Engineer: The target is an MmcQ/YjbR family DNA-binding protein from a Dehalococcoidia bacterium. Its site spans several strands, neighbouring loops and part of a helix.

Target sequence: MNEMPPLLERIQAYAAGFEGAWPDNPWDHLDPVYKLANQRIFVFTGRTEDGGATVTVKLGKEAAEEAKLLPFVITAPYIGRHGWVMATVRNEAELDIVLPWIKRSYELVAPQPRSRPRARG

Starting nanobody: QVQLQESGGGLVQPGGSLRLSCAASGSTLEILSMGWYRQVPGKERELVATISISGRLNFADSARGRFTISRGNAKNTVYLQMNNLKPEDTAVYYCWSISTGDDAYATWGQGTQVTVSS

In silico complex, binder last:
Amino acid sequence: MNEMPPLLERIQAYAAGFEGAWPDNPWDHLDPVYKLANQRIFVFTGRTEDGGATVTVKLGKEAAEEAKLLPFVITAPYIGRHGWVMATVRNEAELDIVLPWIKRSYELVAPQPRSRPRARG
Amino acid sequence: QVQLQESGGGLVQPGGSLRLSCAASGSTLEILSMGWYRQVPGKERELVATISISGRLNFADSARGRFTISRGNAKNTVYLQMNNLKPEDTAVYYCWSISTGDDAYATWGQGTQVTVSS
Repeated sequence: MNEMPPLLERIQAYAAGFEGAWPDNPWDHLDPVYKLANQRIFVFTGRTEDGGATVTVKLGKEAAEEAKLLPFVITAPYIGRHGWVMATVRNEAELDIVLPWIKRSYELVAPQPRSRPRARG
Repeated sequence: QVQLQESGGGLVQPGGSLRLSCAASGSTLEILSMGWYRQVPGKERELVATISISGRLNFADSARGRFTISRGNAKNTVYLQMNNLKPEDTAVYYCWSISTGDDAYATWGQGTQVTVSS
């Protein structure tokens, strides 16, 4: 008996839990992207033919270069110039690395209030 | 912000043809993928055809051989040419896009009705 849900389902549940997150086209048989009300995507989800779970997220250019040193991570096709990476997750250790990246992507994509400049941190 | 504008729907006889178009607008955008879905009342939306930035095409079995999909010269417009239409093609046709600019966007159009009846 499998005690843990499939990795892709756990990734999707994590993405769905962010404030304001919405899956695109949940009746379409495609694995969803998760977006905010402003149409912006913070994570693409998918699968490989051999059962890996794919996760594409925005990390920013510097963090994306560091992430791509990992063997399960590549430059995201077409949008990699904007600091996006694609990871193929096949085990718990890779999942533990990627979940914080989904959170980072959400934070980078979500709007920020202008009444509190970050330089005063 | 991205908006999609659909056109070309209408009433047509069995065996006839229609050409749908969908134009993406907003700030400076690159369209990664566009496509068409359709929905019959009481049923789920289903894929009809997609075209990627690289020109790769995908068709539902029901559309293969009868429909073609293409991008316009400006790359922000997609066309669905529907030939040999059948009553089962009656549905609302929705344009969909994944696009990039300063971020990535997923956008649906409002839909256009296609009705195939004698």

Analyst: All structures and outcomes here come from computation, with no experimental measurement. Each trial mutates the binder and is compared with the parent, the best design so far.

Engineer: What do A104S and Y105L do in CDR3?

Analyst: They come out far behind in the prediction. In the parent, Ala104 nestles against target Ile41, Phe44 and Trp84, while Tyr105 lies along target Gln39 and Arg40. The variant cannot be placed reliably. A hydroxyl may suit that greasy pocket poorly, but losing the tyrosine ring could also matter.

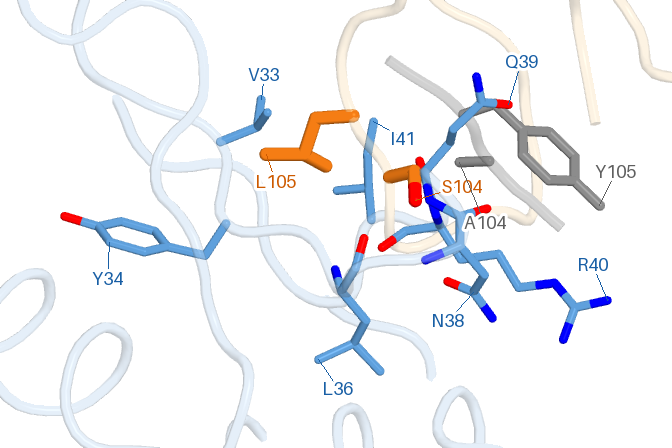
A104S and Y105L overlaid on the parent's pose near target Gln39, Arg40 and Ile41, with old side chains gray, new ones orange and target residues blue. Each close-up shows one of several predicted models, with close polar atoms joined by dashes; some don't hold up in repeat predictions, and the text doesn't count them.

Engineer: And S33D in CDR1 with S54D in CDR2?

Analyst: Predicted affinity is higher, and this becomes the parent. Ser33 has no consistent partner, whereas Asp33 rests against target Trp27. Position 54 only grazes target Tyr78 either way, so Asp33 looks the likelier contributor, though neither mutation is isolated.

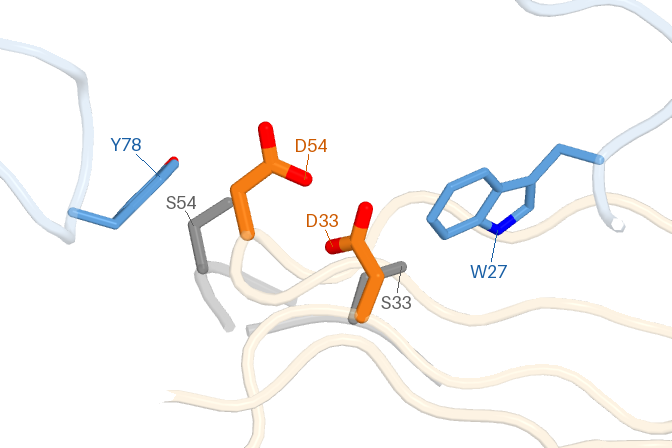
S33D and S54D with target Trp27 and Tyr78.

Engineer: What about L32F in CDR1 and N58D in CDR2?

Analyst: The pair is predicted to be harmless but no help, so the parent stays. Phenylalanine leans on target Tyr78 as leucine does, and position 58 still just brushes target His29.

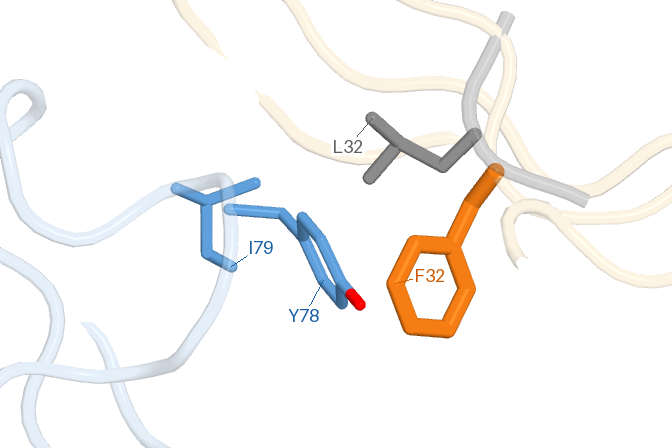
L32F beside target Tyr78 and Ile79.

Engineer: How do A104Q and Y105Q fare?

Analyst: They are far inferior by the score. No dependable binding arrangement emerges. Glutamine may be too long and polar for Ala104's hydrophobic pocket, and it also replaces the ring lying against target Gln39 and Arg40.

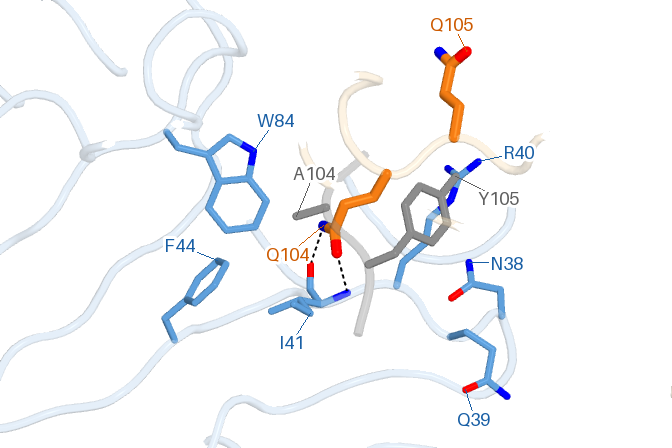
A104Q and Y105Q among target Gln39, Arg40, Ile41, Phe44 and Trp84.

Engineer: What happens with N58Y and, in CDR3, A106L?

Analyst: This trial comes out ahead in the prediction, and both carry forward. Leu106 keeps alanine's backbone hydrogen bonds to target Lys35 and Gln39, and extends its packing from target Ile41 to Asp24, Pro26 and Lys35. Binder Val2 and Thr107 also gain contact with target Gln39. Tyr58 has no stable partner, so leucine filling spare room is a plausible, unproven explanation.

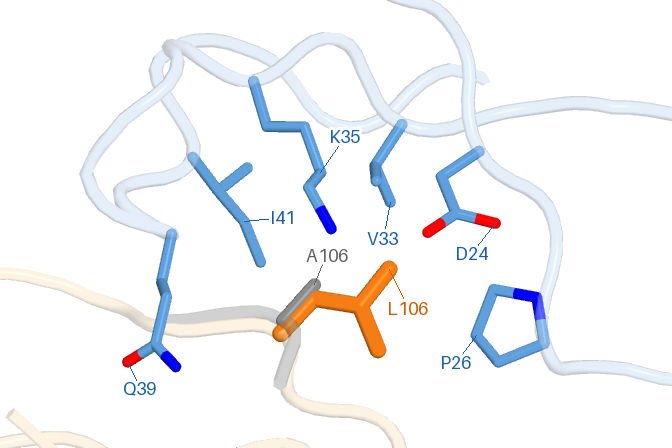
A106L with target Asp24, Pro26, Lys35, Gln39 and Ile41.

Engineer: And G101D with A104P, both in CDR3?

Analyst: They are level with the parent by the score and are not kept. Position 101 retains its backbone hydrogen bond to target His82. Proline adds target Ile79 to alanine's contacts, but binder Asp102 loses a backbone hydrogen bond to target Lys58, so the effects may cancel.

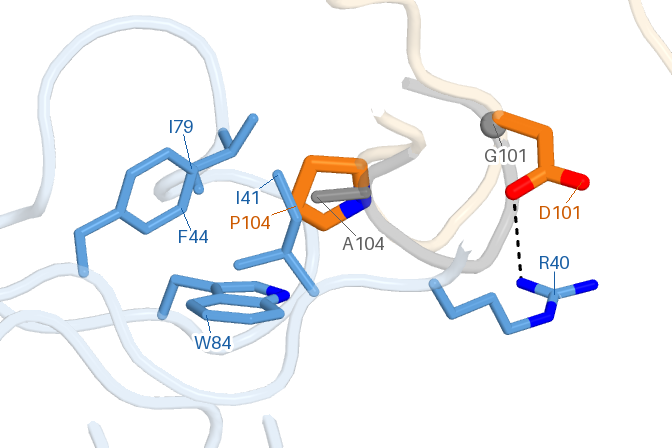
A104P and G101D near target Ile41, Phe44, Ile79 and Trp84.

Engineer: What of G101S with L106Y?

Analyst: Predicted affinity is much lower. The model finds no convincing placement. Tyrosine may overfill leucine's space by target Pro26, Lys35 and Ile41, or serine may disturb the backbone near target His82.

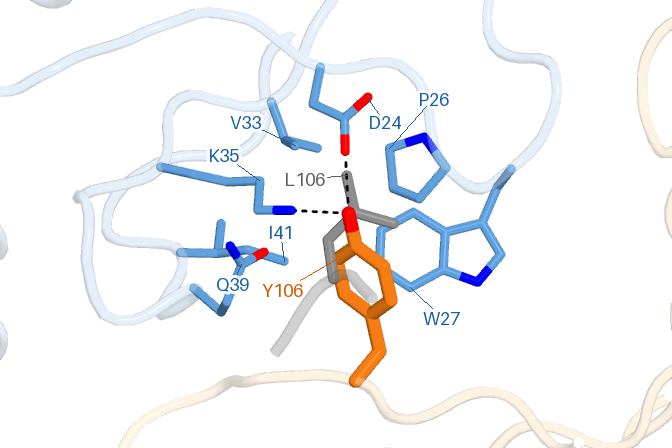
L106Y among target Asp24, Pro26, Lys35 and Ile41.

Engineer: How about E30Y in CDR1 and I98E in CDR3?

Analyst: Together they are predicted to be very harmful. The parent's Glu30 forms a salt bridge with target Arg81, and its Ile98 touches target Trp27 and Phe44. The variant's position is uncertain, but burying a charge between those rings would probably be costly.

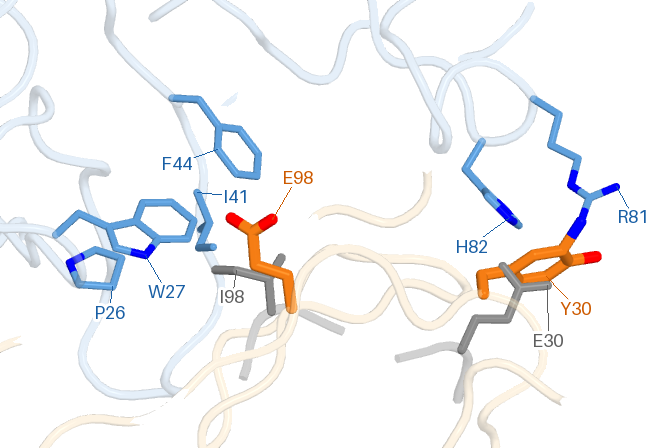
E30Y and I98E with target Trp27, Phe44 and Arg81.

Engineer: What does A104V do alone?

Analyst: It is superior by the score and joins the parent. Valine preserves the backbone hydrogen bond with target Ile41 and the contacts with target Phe44 and Trp84, while its other packing shifts from Ile41 to target Ile79. A little more nonpolar bulk seems to fill this pocket better.

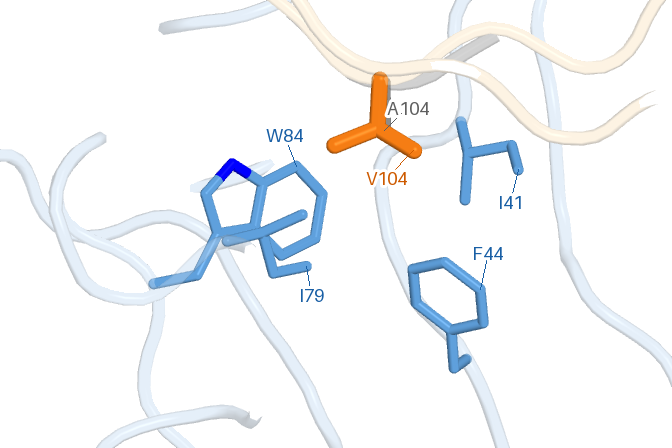
A104V with target Ile41, Phe44, Ile79 and Trp84.

Engineer: And D33N with G101V?

Analyst: That variant falls far behind in the prediction. In this parent Asp33 hydrogen-bonds to target Trp27, whereas asparagine merely rests against it. Val101 keeps the backbone bond to target His82, but binder Trp108 leaves target Pro26. A carboxylate may be the better partner for the indole NH, although valine could also strain the loop.

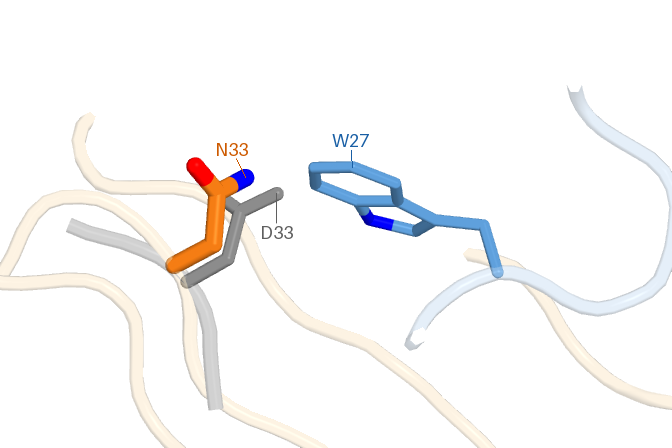
D33N beside target Trp27.

Engineer: What about I98V and D103F in CDR3?

Analyst: They are predicted to be helpful, and both are kept. Val98 maintains isoleucine's contact with target Trp27. Phe103 gives up aspartate's salt bridges to target Arg40 and Lys58, but still lies along Arg40 and now reaches target Val109. Nonpolar burial may outweigh those charge pairs, though Val98's share is unknown.

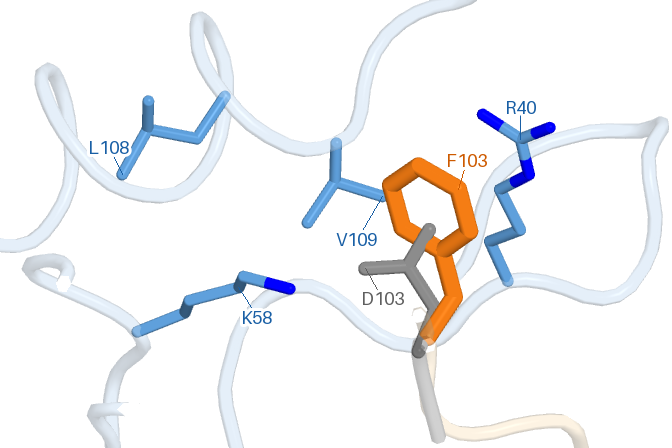
D103F with target Arg40, Lys58, Leu108 and Val109.

Engineer: How do T28G in CDR1 and T100V in CDR3 compare?

Analyst: They come out ahead in the prediction, making a new parent. Position 28 has no lasting contact either way. Swapping threonine's hydroxyl for a methyl, Val100 touches target His82 as well as Ile79, and binder Leu32 settles against target Tyr78. That packing may compensate for losing the binder's Gly101 and Asp102 backbone bonds and its Arg45 salt bridge to target Asp24. Gly28 could also help indirectly.

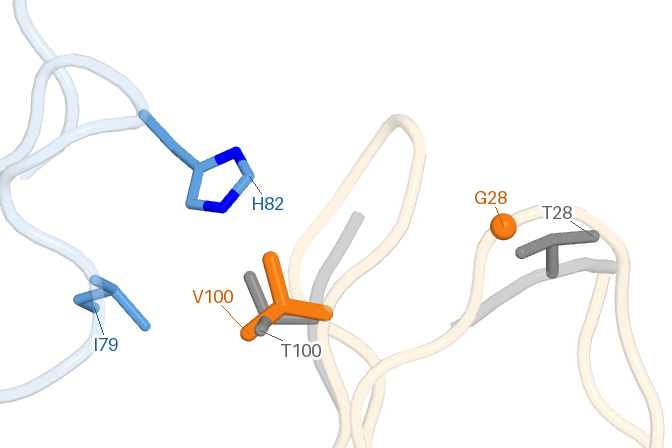
T100V and T28G, with target Ile79 and His82.

Engineer: And D33M with W96I, in CDR3?

Analyst: By the score, they are greatly inferior. Met33 touches target Pro26 and Trp27 but loses aspartate's hydrogen bond. Ile96 keeps tryptophan's contact with Pro26 but no longer reaches Trp27. Both mutations plausibly loosen the hold on this target loop.

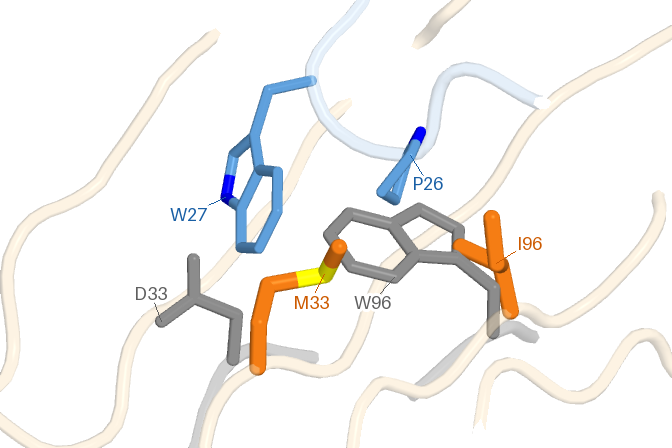
D33M and W96I beside target Pro26 and Trp27.

Engineer: What does E30N do by itself?

Analyst: Predicted affinity is essentially unchanged, and the parent stays. The salt bridge to target Arg81 disappears with nothing replacing it, which suggests it contributes little.

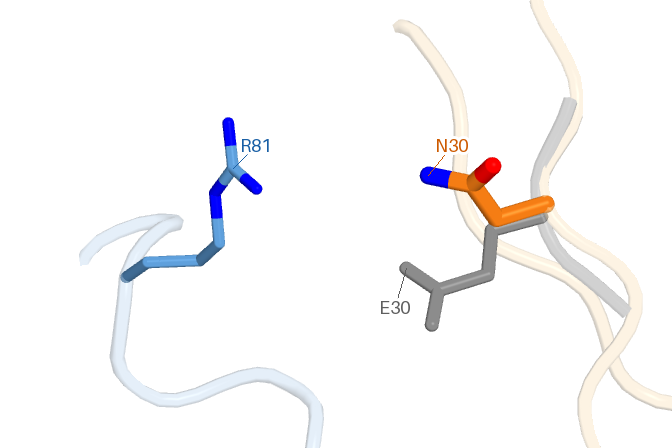
E30N with target Arg81.

Engineer: What about I53M in CDR2 with L106N?

Analyst: The prediction is roughly a tie, so neither is adopted. Methionine meets target Tyr78 as isoleucine does. Asn106 keeps the backbone bonds and trades packing against target Asp24 for another hydrogen bond to target Lys35, perhaps an even exchange.

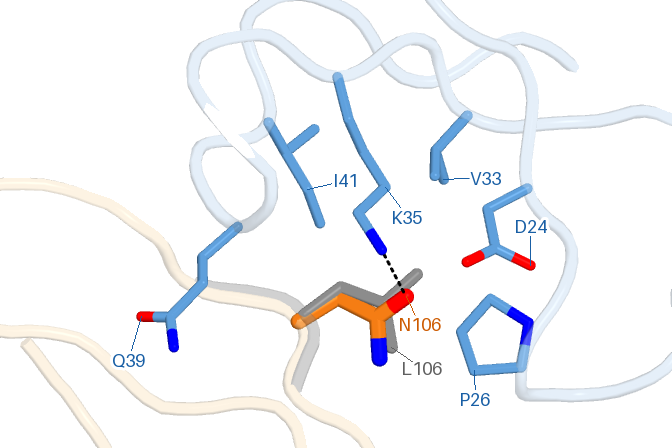
L106N among target Asp24, Pro26, Lys35, Gln39 and Ile41.

Engineer: And D33L with F103M?

Analyst: Predicted affinity is far lower. Met103 retains phenylalanine's partners, target Arg40 and Val109, while Leu33 touches target Trp27 without hydrogen bonding. That missing bond is again the suspect, though losing the ring at 103 may contribute.

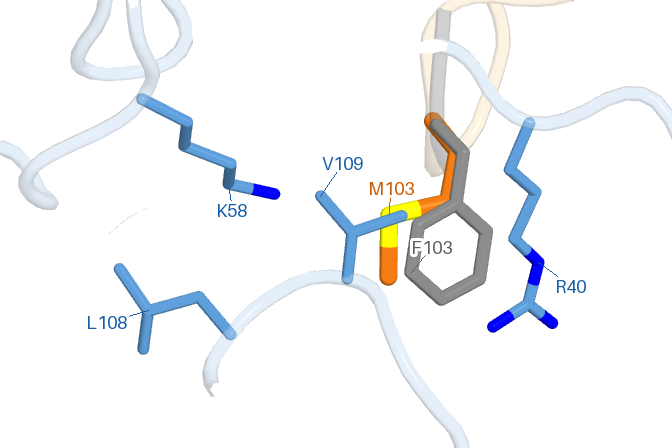
F103M with target Arg40, Lys58, Leu108 and Val109.

Engineer: How do E30Y and V100H fare?

Analyst: They come out behind in the prediction. Tyr30 loses the salt bridge to target Arg81, while His100 keeps valine's contacts and adds a hydrogen bond to target His82. Since E30N loses that bridge harmlessly, the contacts do not explain the drop.

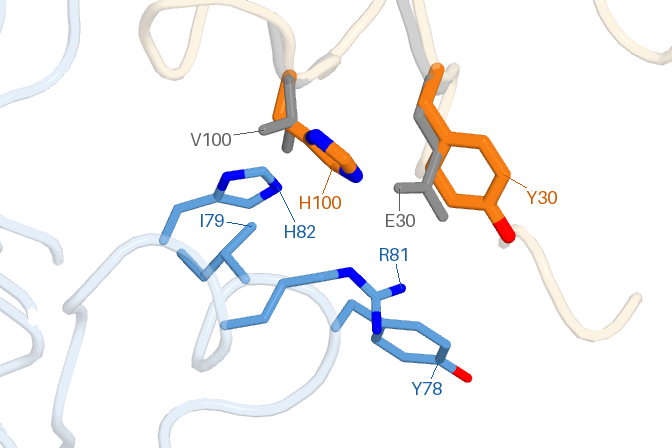
V100H and E30Y near target Tyr78, Ile79, Arg81 and His82.

Engineer: Which design is best overall?

Analyst: The one carrying T28G, S33D, S54D, N58Y, I98V, T100V, D103F, A104V and A106L. It is far ahead of the start in the prediction, with a confidently modelled interface.

Its sequence: QVQLQESGGGLVQPGGSLRLSCAASGSGLEILDMGWYRQVPGKERELVATISIDGRLYFADSARGRFTISRGNAKNTVYLQMNNLKPEDTAVYYCWSVSVGDFVYLTWGQGTQVTVSS

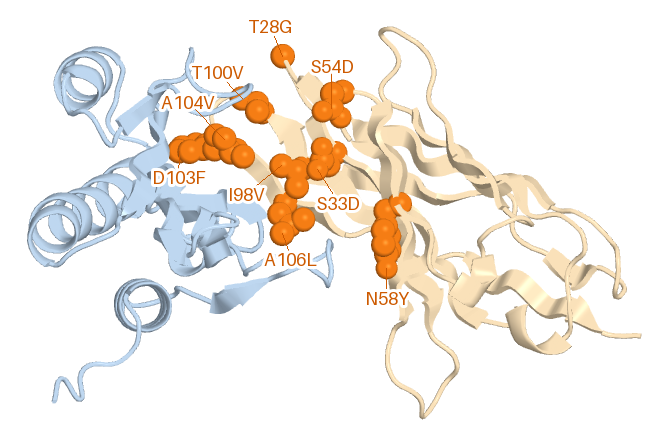
The final complex, with the target pale blue, the binder pale orange and side chains that differ from the start as orange spheres.

Engineer: So what does this target want from a binder?

Analyst: The predictions favor a CDR3 whose backbone pairs with target Gln39 and Ile41, surrounded by well-sized nonpolar side chains. The clearest evidence is for valine at binder position 104, against target Phe44, Ile79 and Trp84. Paired mutations support binder Val100, Phe103 and Leu106, with asparagine apparently tolerated at 106. They also favor keeping binder Tyr105, and holding target Trp27 with binder Asp33, Trp96 and an aliphatic residue at 98. Every trial replacing Asp33 falls far behind, though always alongside another mutation.

The salt bridges from binder positions 30 and 103 appear dispensable. With the same caution about pairs, the predictions disfavor polar side chains at 104, a charge at 98 and a bulky ring at 106.